# Mutating a minibinder against a glutaredoxin family protein

The target is a glutaredoxin family protein from a Chloroflexota bacterium.

Target sequence: MRVLLYSKADCHLCDAFHFELLDLQSELGFAYEKRHLQENDALFAQFDGYFPVVDIETDEHIRLTSPTSQRQLRARIRQSAVLSAPAQTL

Starting binder sequence: NNGELPEDSAQVREAYEVYKAALEAQIAIIEEEAKEDKEFAIELADNLRRFLDRLERKIKNRPKARKLFAGLIAFGKKWVADEKKRLKALLAS

The two are predicted to dock like this:
């Protein structure tokens, strides 16, 4: 399981998501990366108005965009961690 | 170790118990979330259904796994369908 946060400057909810994902990573052990996007990045224009953007990669790809609450983020990450663990047994 | 791991019944049964435990944990998570946010609980149930569909595809060409997992998959799919129906009815009332 891999998790990717796309963030931008002056985004308080992006910072809150980052700290939440660090806490979840400490508990659940998933691979985690934060990418800071600058205004001249192609993905910035695509994600403008939707920050923070979170990708959850398992054997399925899930993308979370605004509006997603911190509670919903936590529940999604916990679900994905539970559902990804059995795949290692087959 | 340089030999075949048999497609043996013990390995398939061990995998079955891990998948069963994951399904049971997901049912508990979804039921708890449904107390707080029924629309979001439906989203979690949809994810569980996709997981069951992926599991079914993963074992498609594994006869021992297909036989052992058939009941678990069928139960999980039925539970998801029934839970979504229940939650949608509650949201409509």

All structures and binding effects described here are predicted by computation, and none has been measured.

## Design 1: F69W

F69, in the binder's helix 3, rests against target L90. With tryptophan there, the design ranks lower than its parent, the starting sequence. W69 still meets L90, but binder A15 loses target T89 and L90, and binder V18 loses T89. The larger ring may crowd this end of the interface.

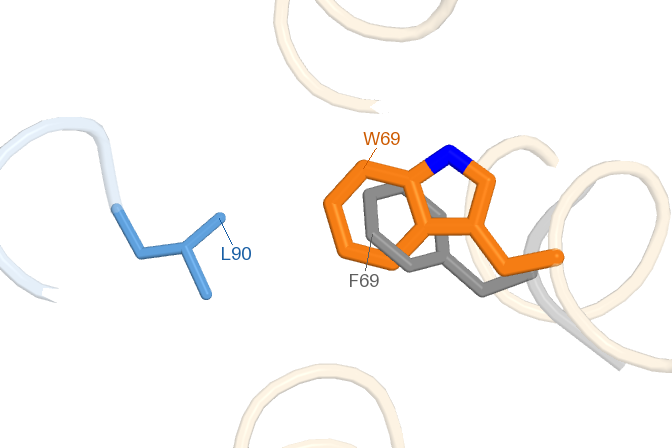
F69W beside target L90, with the old side chain in gray, the new one in orange and the target in blue. In every panel, a dashed line is a polar contact in that particular model; some don't hold up in repeat predictions, and the text doesn't count them.

## Design 2: L44Y

L44, in helix 2, lies against target Q79 and hydrogen-bonds to it through the backbone. Predicted affinity is far lower with tyrosine. Y44 adds packing and a hydrogen bond to the backbone of target A75, while binder F69 loses target L90. A bulky side chain with a polar tip probably fits this site poorly.

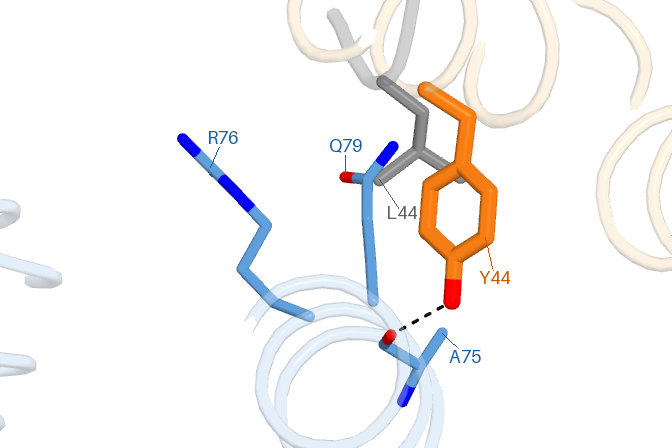
L44Y with target A75, R76 and Q79.

## Design 3: V18I

V18, in helix 1, touches target P86 and T89. Isoleucine ranks about the same, so the parent sequence stays. I18 keeps both partners, suggesting that an extra methyl group adds little. Binder D37 loses its salt bridge to target R71 at no evident cost.

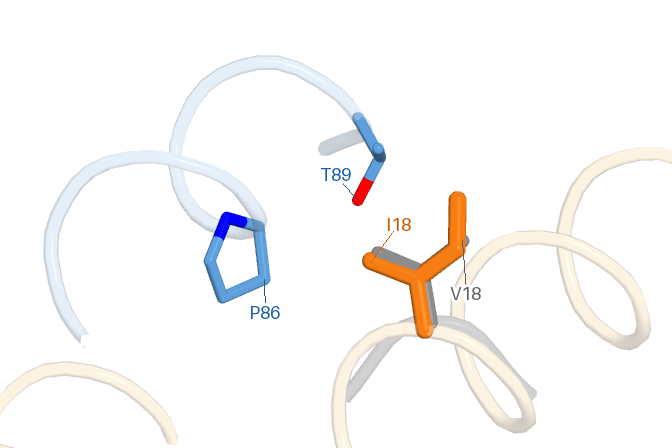
V18I with target P86 and T89.

## Design 4: A22F

A22, in helix 1, sits against target P86. The phenylalanine mutant severely underperforms in silico. Its complex cannot be modelled reliably, so there are no contacts to interpret, though a ring may simply be too large for the space.

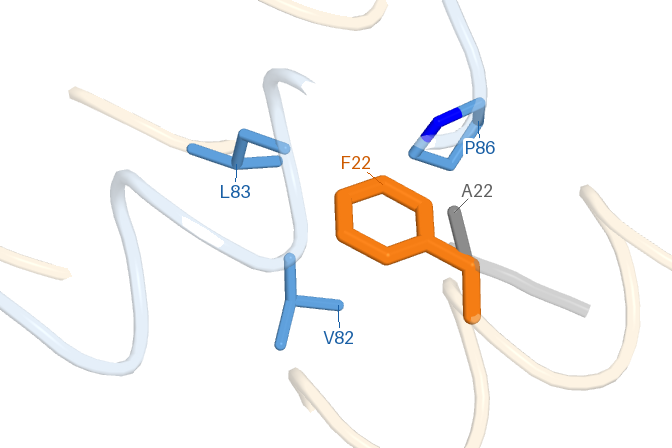
A22F with target V82, L83 and P86.

## Design 5: N47A

N47, in helix 2, touches target Q79 and hydrogen-bonds to it. Predicted affinity is higher with alanine, and this design becomes the parent sequence. A47 only grazes target R76, Q79 and L83, and binder D37 loses its salt bridge to target R71. Burying an amide strips away its water, a cost the old hydrogen bond may not repay.

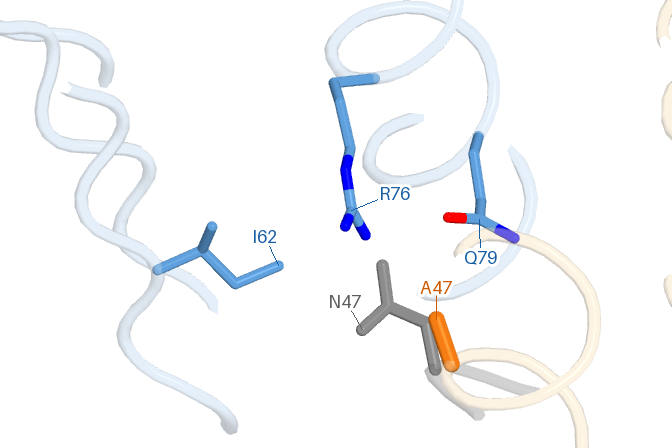
N47A with target I62, R76 and Q79.

## Design 6: R49L/F51M

In helix 2, R49 has no lasting contact with the target, while F51 leans on target L83. The double mutant ranks lower. L49 stays clear of the target and M51 still reaches L83. Flexible methionine may cover that leucine less well than a ring does, but the two mutations cannot be separated.

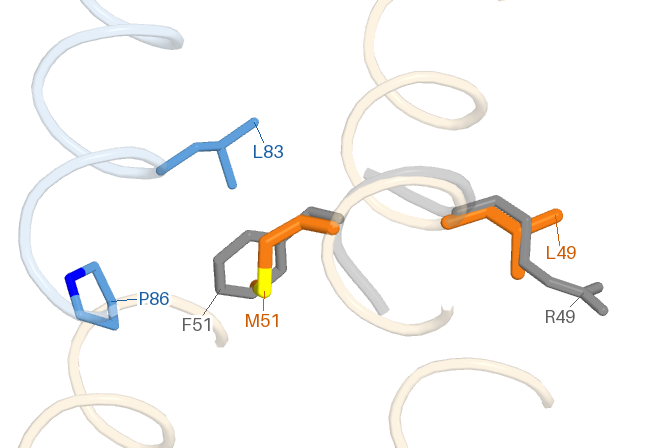
R49L/F51M with target L83 and P86.

## Design 7: L48F

L48, in helix 2, only brushes target Q79 and L83. Phenylalanine outperforms it in silico and is carried forward. F48 settles against L83, so the gain probably comes from fuller nonpolar contact with that leucine.

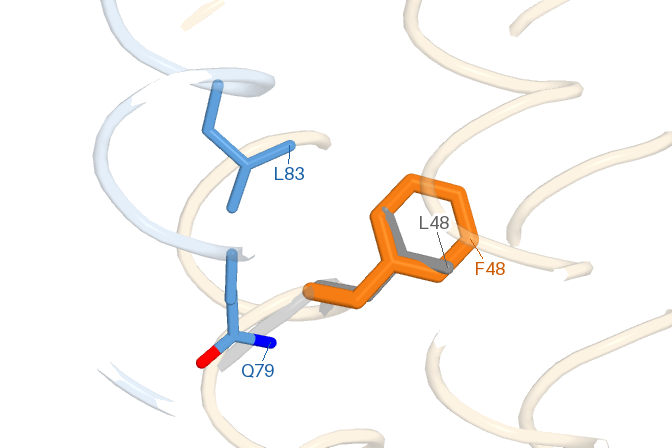
L48F with target Q79 and L83.

## Design 8: L44M

In the current parent, L44 touches target R76 and Q79 and keeps its backbone hydrogen bond to Q79. Methionine leaves predicted affinity essentially unchanged and is not adopted. M44 trades R76 for target A75 while preserving the Q79 contacts. Another nonpolar side chain of similar size seems acceptable here.

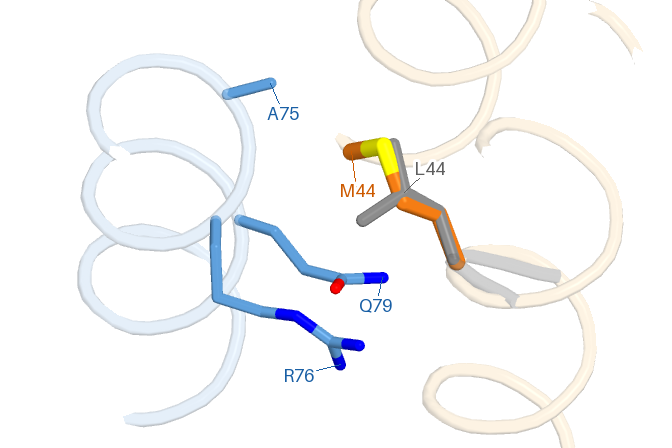
L44M with target A75, R76 and Q79.

## Design 9: Q11A/Q26A

Both glutamines lie in helix 1. Q11 scarcely reaches target T89, whereas Q26 hydrogen-bonds to target Q79 and contacts Q79 and L83. The design ranks higher, and both mutations join the parent sequence.

A11 makes no stable contact, A26 keeps L83, and binder I29 now meets Q79. As with N47A, removing an amide near Q79 may allow closer nonpolar packing, although neither mutation is tested alone.

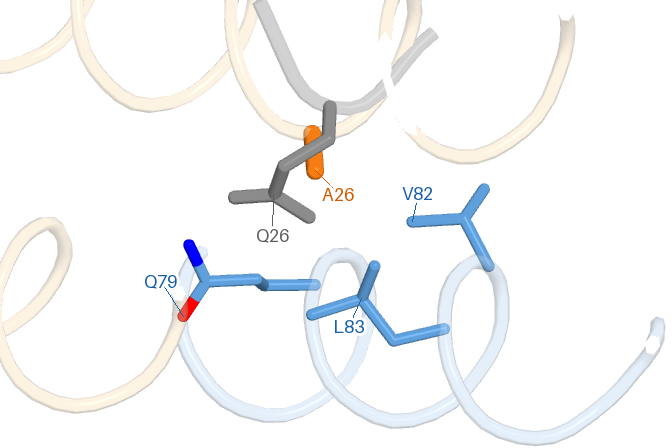
Q26A with target Q79, V82 and L83.

## Design 10: L55Y

L55, in helix 2, makes only glancing contact with target L90. Tyrosine gives a lower predicted affinity. Y55 reaches target P86 and L90, and binder F51 gains P86, but binder A15 loses target T89 and L90 and binder V18 loses P86. The new ring appears to win its contacts at the expense of helix 1.

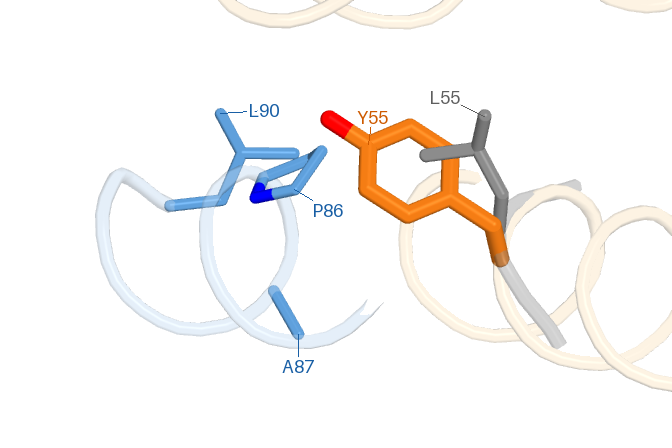
L55Y with target P86, A87 and L90.

## Design 11: A22R/E33T

In helix 1, A22 touches target P86, and E33 lies against target R71 and A75, forming a salt bridge with R71. This pair of mutations underperforms in silico.

R22 contacts target A85 and hydrogen-bonds to the backbone of A85 and P86. T33 only skims A75, and binder E36 takes over the salt bridge. Meanwhile, binder V18 and Y19 lose P86, and V18 also loses target T89. Crowding at position 22 would agree with A22F, but E33T may contribute.

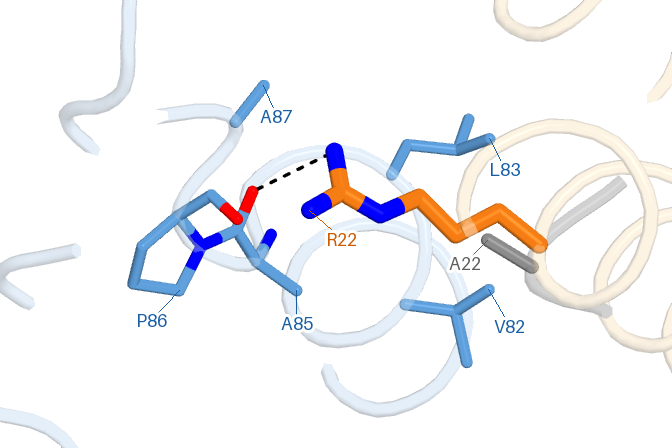
A22R with target V82, L83, A85, P86 and A87.

## Design 12: Y19F/L44Y

Y19, in helix 1, covers target P86 and L90, and L44 lies against target R76 and Q79. The design ranks far lower than the parent sequence.

F19 loses L90. Y44 adds target A75 and a hydrogen bond to the R76 backbone, while losses elsewhere include the salt bridge from binder R54 to target D59. L44Y is the likelier cause, given design 2, and the effect of Y19F remains unknown.

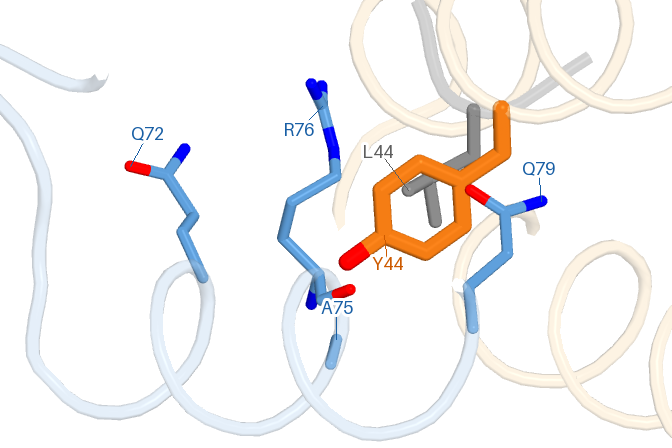
L44Y with target Q72, A75, R76 and Q79.

## Design 13: L44Q/R54A

L44 contacts target R76 and Q79, and R54, further along helix 2, forms salt bridges with target D59 and E60. With both replaced, predicted affinity is much lower.

Q44 hydrogen-bonds to the backbone of target A75 but loses R76, and A54 has no lasting partner. Binder A26, E33 and F40 also lose some packing. Both burying a polar group and leaving the acidic loop unpaired could be costly.

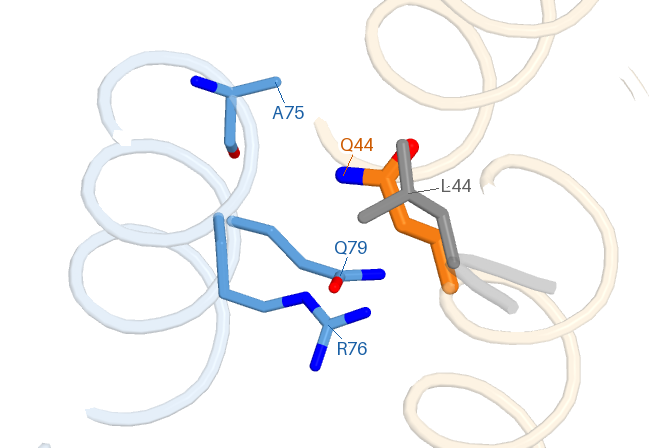
L44Q with target A75, R76 and Q79.

## Design 14: E33L

Binder E33 touches target R71 and A75 and pairs with the charge of R71. Leucine performs about equally in silico, and the parent keeps glutamate. L33 retains the packing without the salt bridge, which suggests that this charge pair is dispensable. Nearby, binder L44 gains A75 as binder F40 loses it.

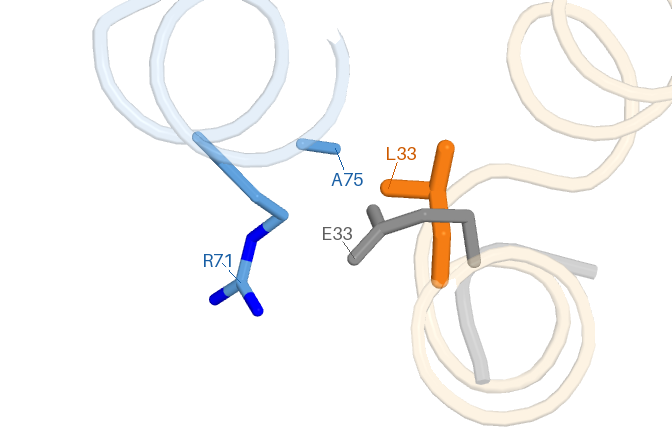
E33L with target R71 and A75.

## Design 15: F48L

Binder F48 rests on target L83, and this mutation restores the original leucine. The design ranks about level with the parent sequence, so F48 stays. Leucine now makes full contact with L83, unlike before design 7. Q11A/Q26A may have changed the fit enough for either side chain to reach, so a mutation's value can depend on its background.

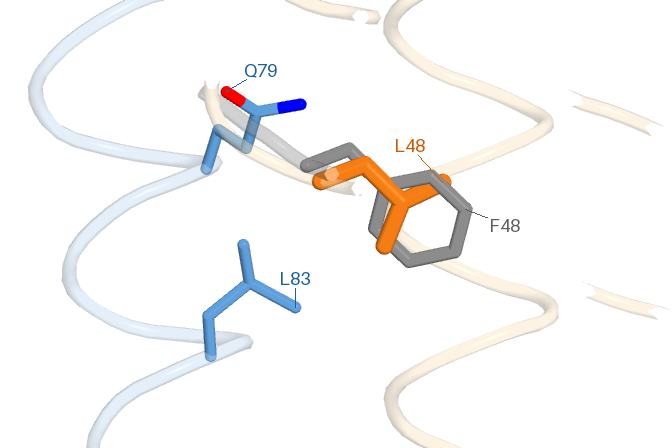
F48L with target Q79 and L83.

## Design 16: I29F

I29, in helix 1, lies against target R78 and Q79. Phenylalanine underperforms it in silico. F29 keeps both partners and adds target V82, while binder E33 loses target A75. The ring may be too bulky, but the contacts do not clearly explain the result.

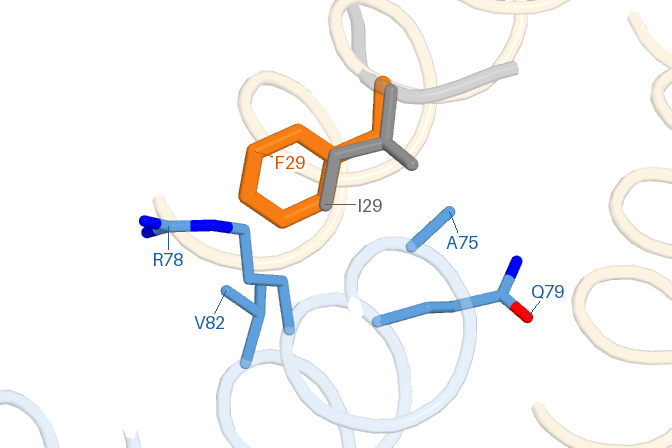
I29F with target A75, R78, Q79 and V82.

## Design 17: V18Q/K58S

V18 touches target P86 and T89. K58, in helix 2, contacts target L90 and hydrogen-bonds to the backbone of target A87. Predicted affinity is about the same, and neither mutation is kept. Q18 holds the valine's partners, while S58 makes no stable contact. Both positions seem tolerant, unless opposing effects cancel.

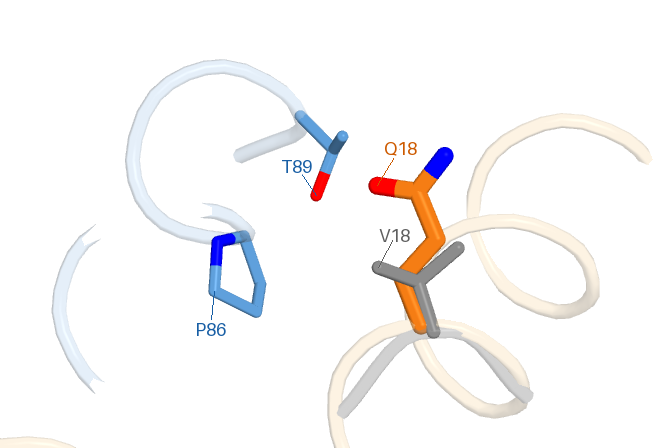
V18Q with target P86 and T89.

## Design 18: A25S/F51I

A25, in helix 1, meets target V82, and F51 meets target L83. The double mutant ranks far lower. Both new residues keep those partners, but binder A15 and V18 lose target T89, and binder R54 loses its salt bridge to target D59. A hydroxyl may suit the nonpolar V82 poorly, or isoleucine may fail to replace the ring, echoing design 6.

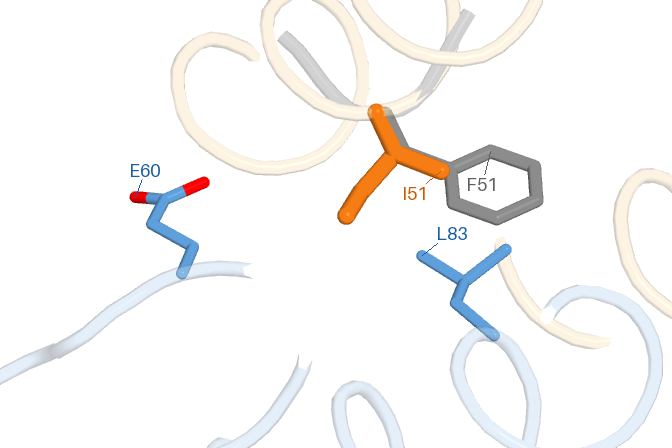
F51I with target E60 and L83.

## Design 19: L44Q

Binder L44, which touches target R76 and Q79, now becomes glutamine with no accompanying mutation. Predicted affinity is lower. Q44 keeps Q79 and hydrogen-bonds to the backbone of target A75, but it loses R76, and binder E33 and F40 lose A75.

As with tyrosine, a new hydrogen bond apparently cannot make up for placing a polar group here. Design 13 falls further from the same parent, which suggests that R54A carries a cost of its own.

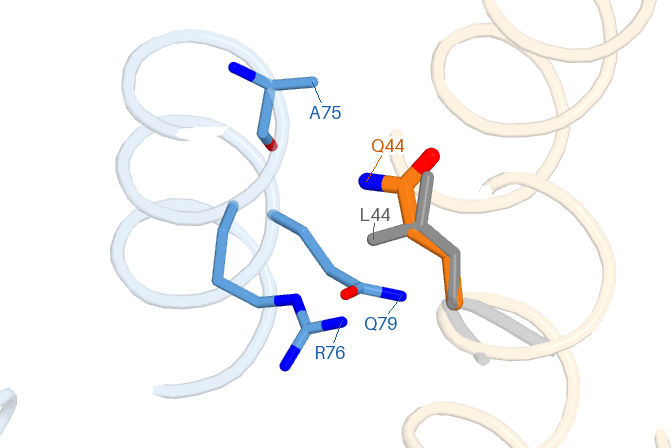
L44Q with target A75, R76 and Q79.

## What this target wants from a binder

The best sequence is that of design 9, which carries Q11A/Q26A/N47A/L48F. It ranks far higher than the starting sequence, and its interface is predicted with confidence.

Final binder sequence: NNGELPEDSAAVREAYEVYKAALEAAIAIIEEEAKEDKEFAIELADAFRRFLDRLERKIKNRPKARKLFAGLIAFGKKWVADEKKRLKALLAS

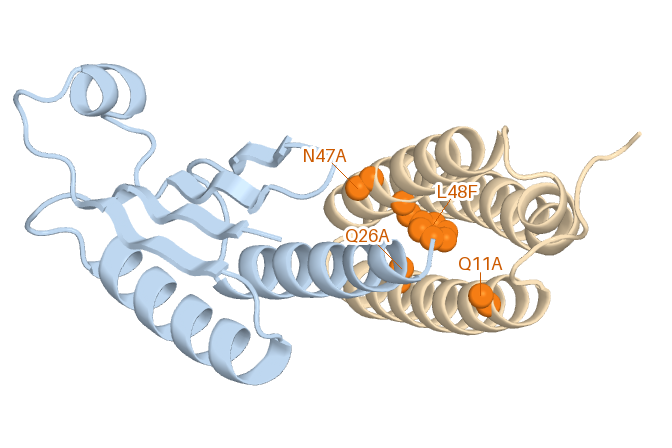
The final complex, with the target in pale blue, the binder in pale orange and the side chains that differ from the start as orange spheres.

The predictions favor a close, largely nonpolar fit of binder helices 1 and 2 along the target from R71 to L90. On the binder, F40 covers target Q72, A75 and R76, and position 44 does best with leucine or methionine. Target L83 is met by phenylalanine or leucine at binder position 48 and by F51, which is worth keeping, although its replacements appear only in double mutants. Around target Q79, alanine is favored at binder position 47 and probably 26, with isoleucine at 29. Binder A15, V18, Y19, A22 and F69 enclose target P86, T89 and L90, and position 22 is best kept small.

Among the charged contacts, binder R54 opposite target D59 and E60 has the best support. The salt bridge from binder E33 and the hydrogen bond from binder K58 appear replaceable.

The predictions disfavor tyrosine or glutamine at binder position 44 and larger aromatic side chains at 22, 29, 55 and 69. An added contact or hydrogen bond often comes with lost packing elsewhere, so each mutation is best judged across the whole interface.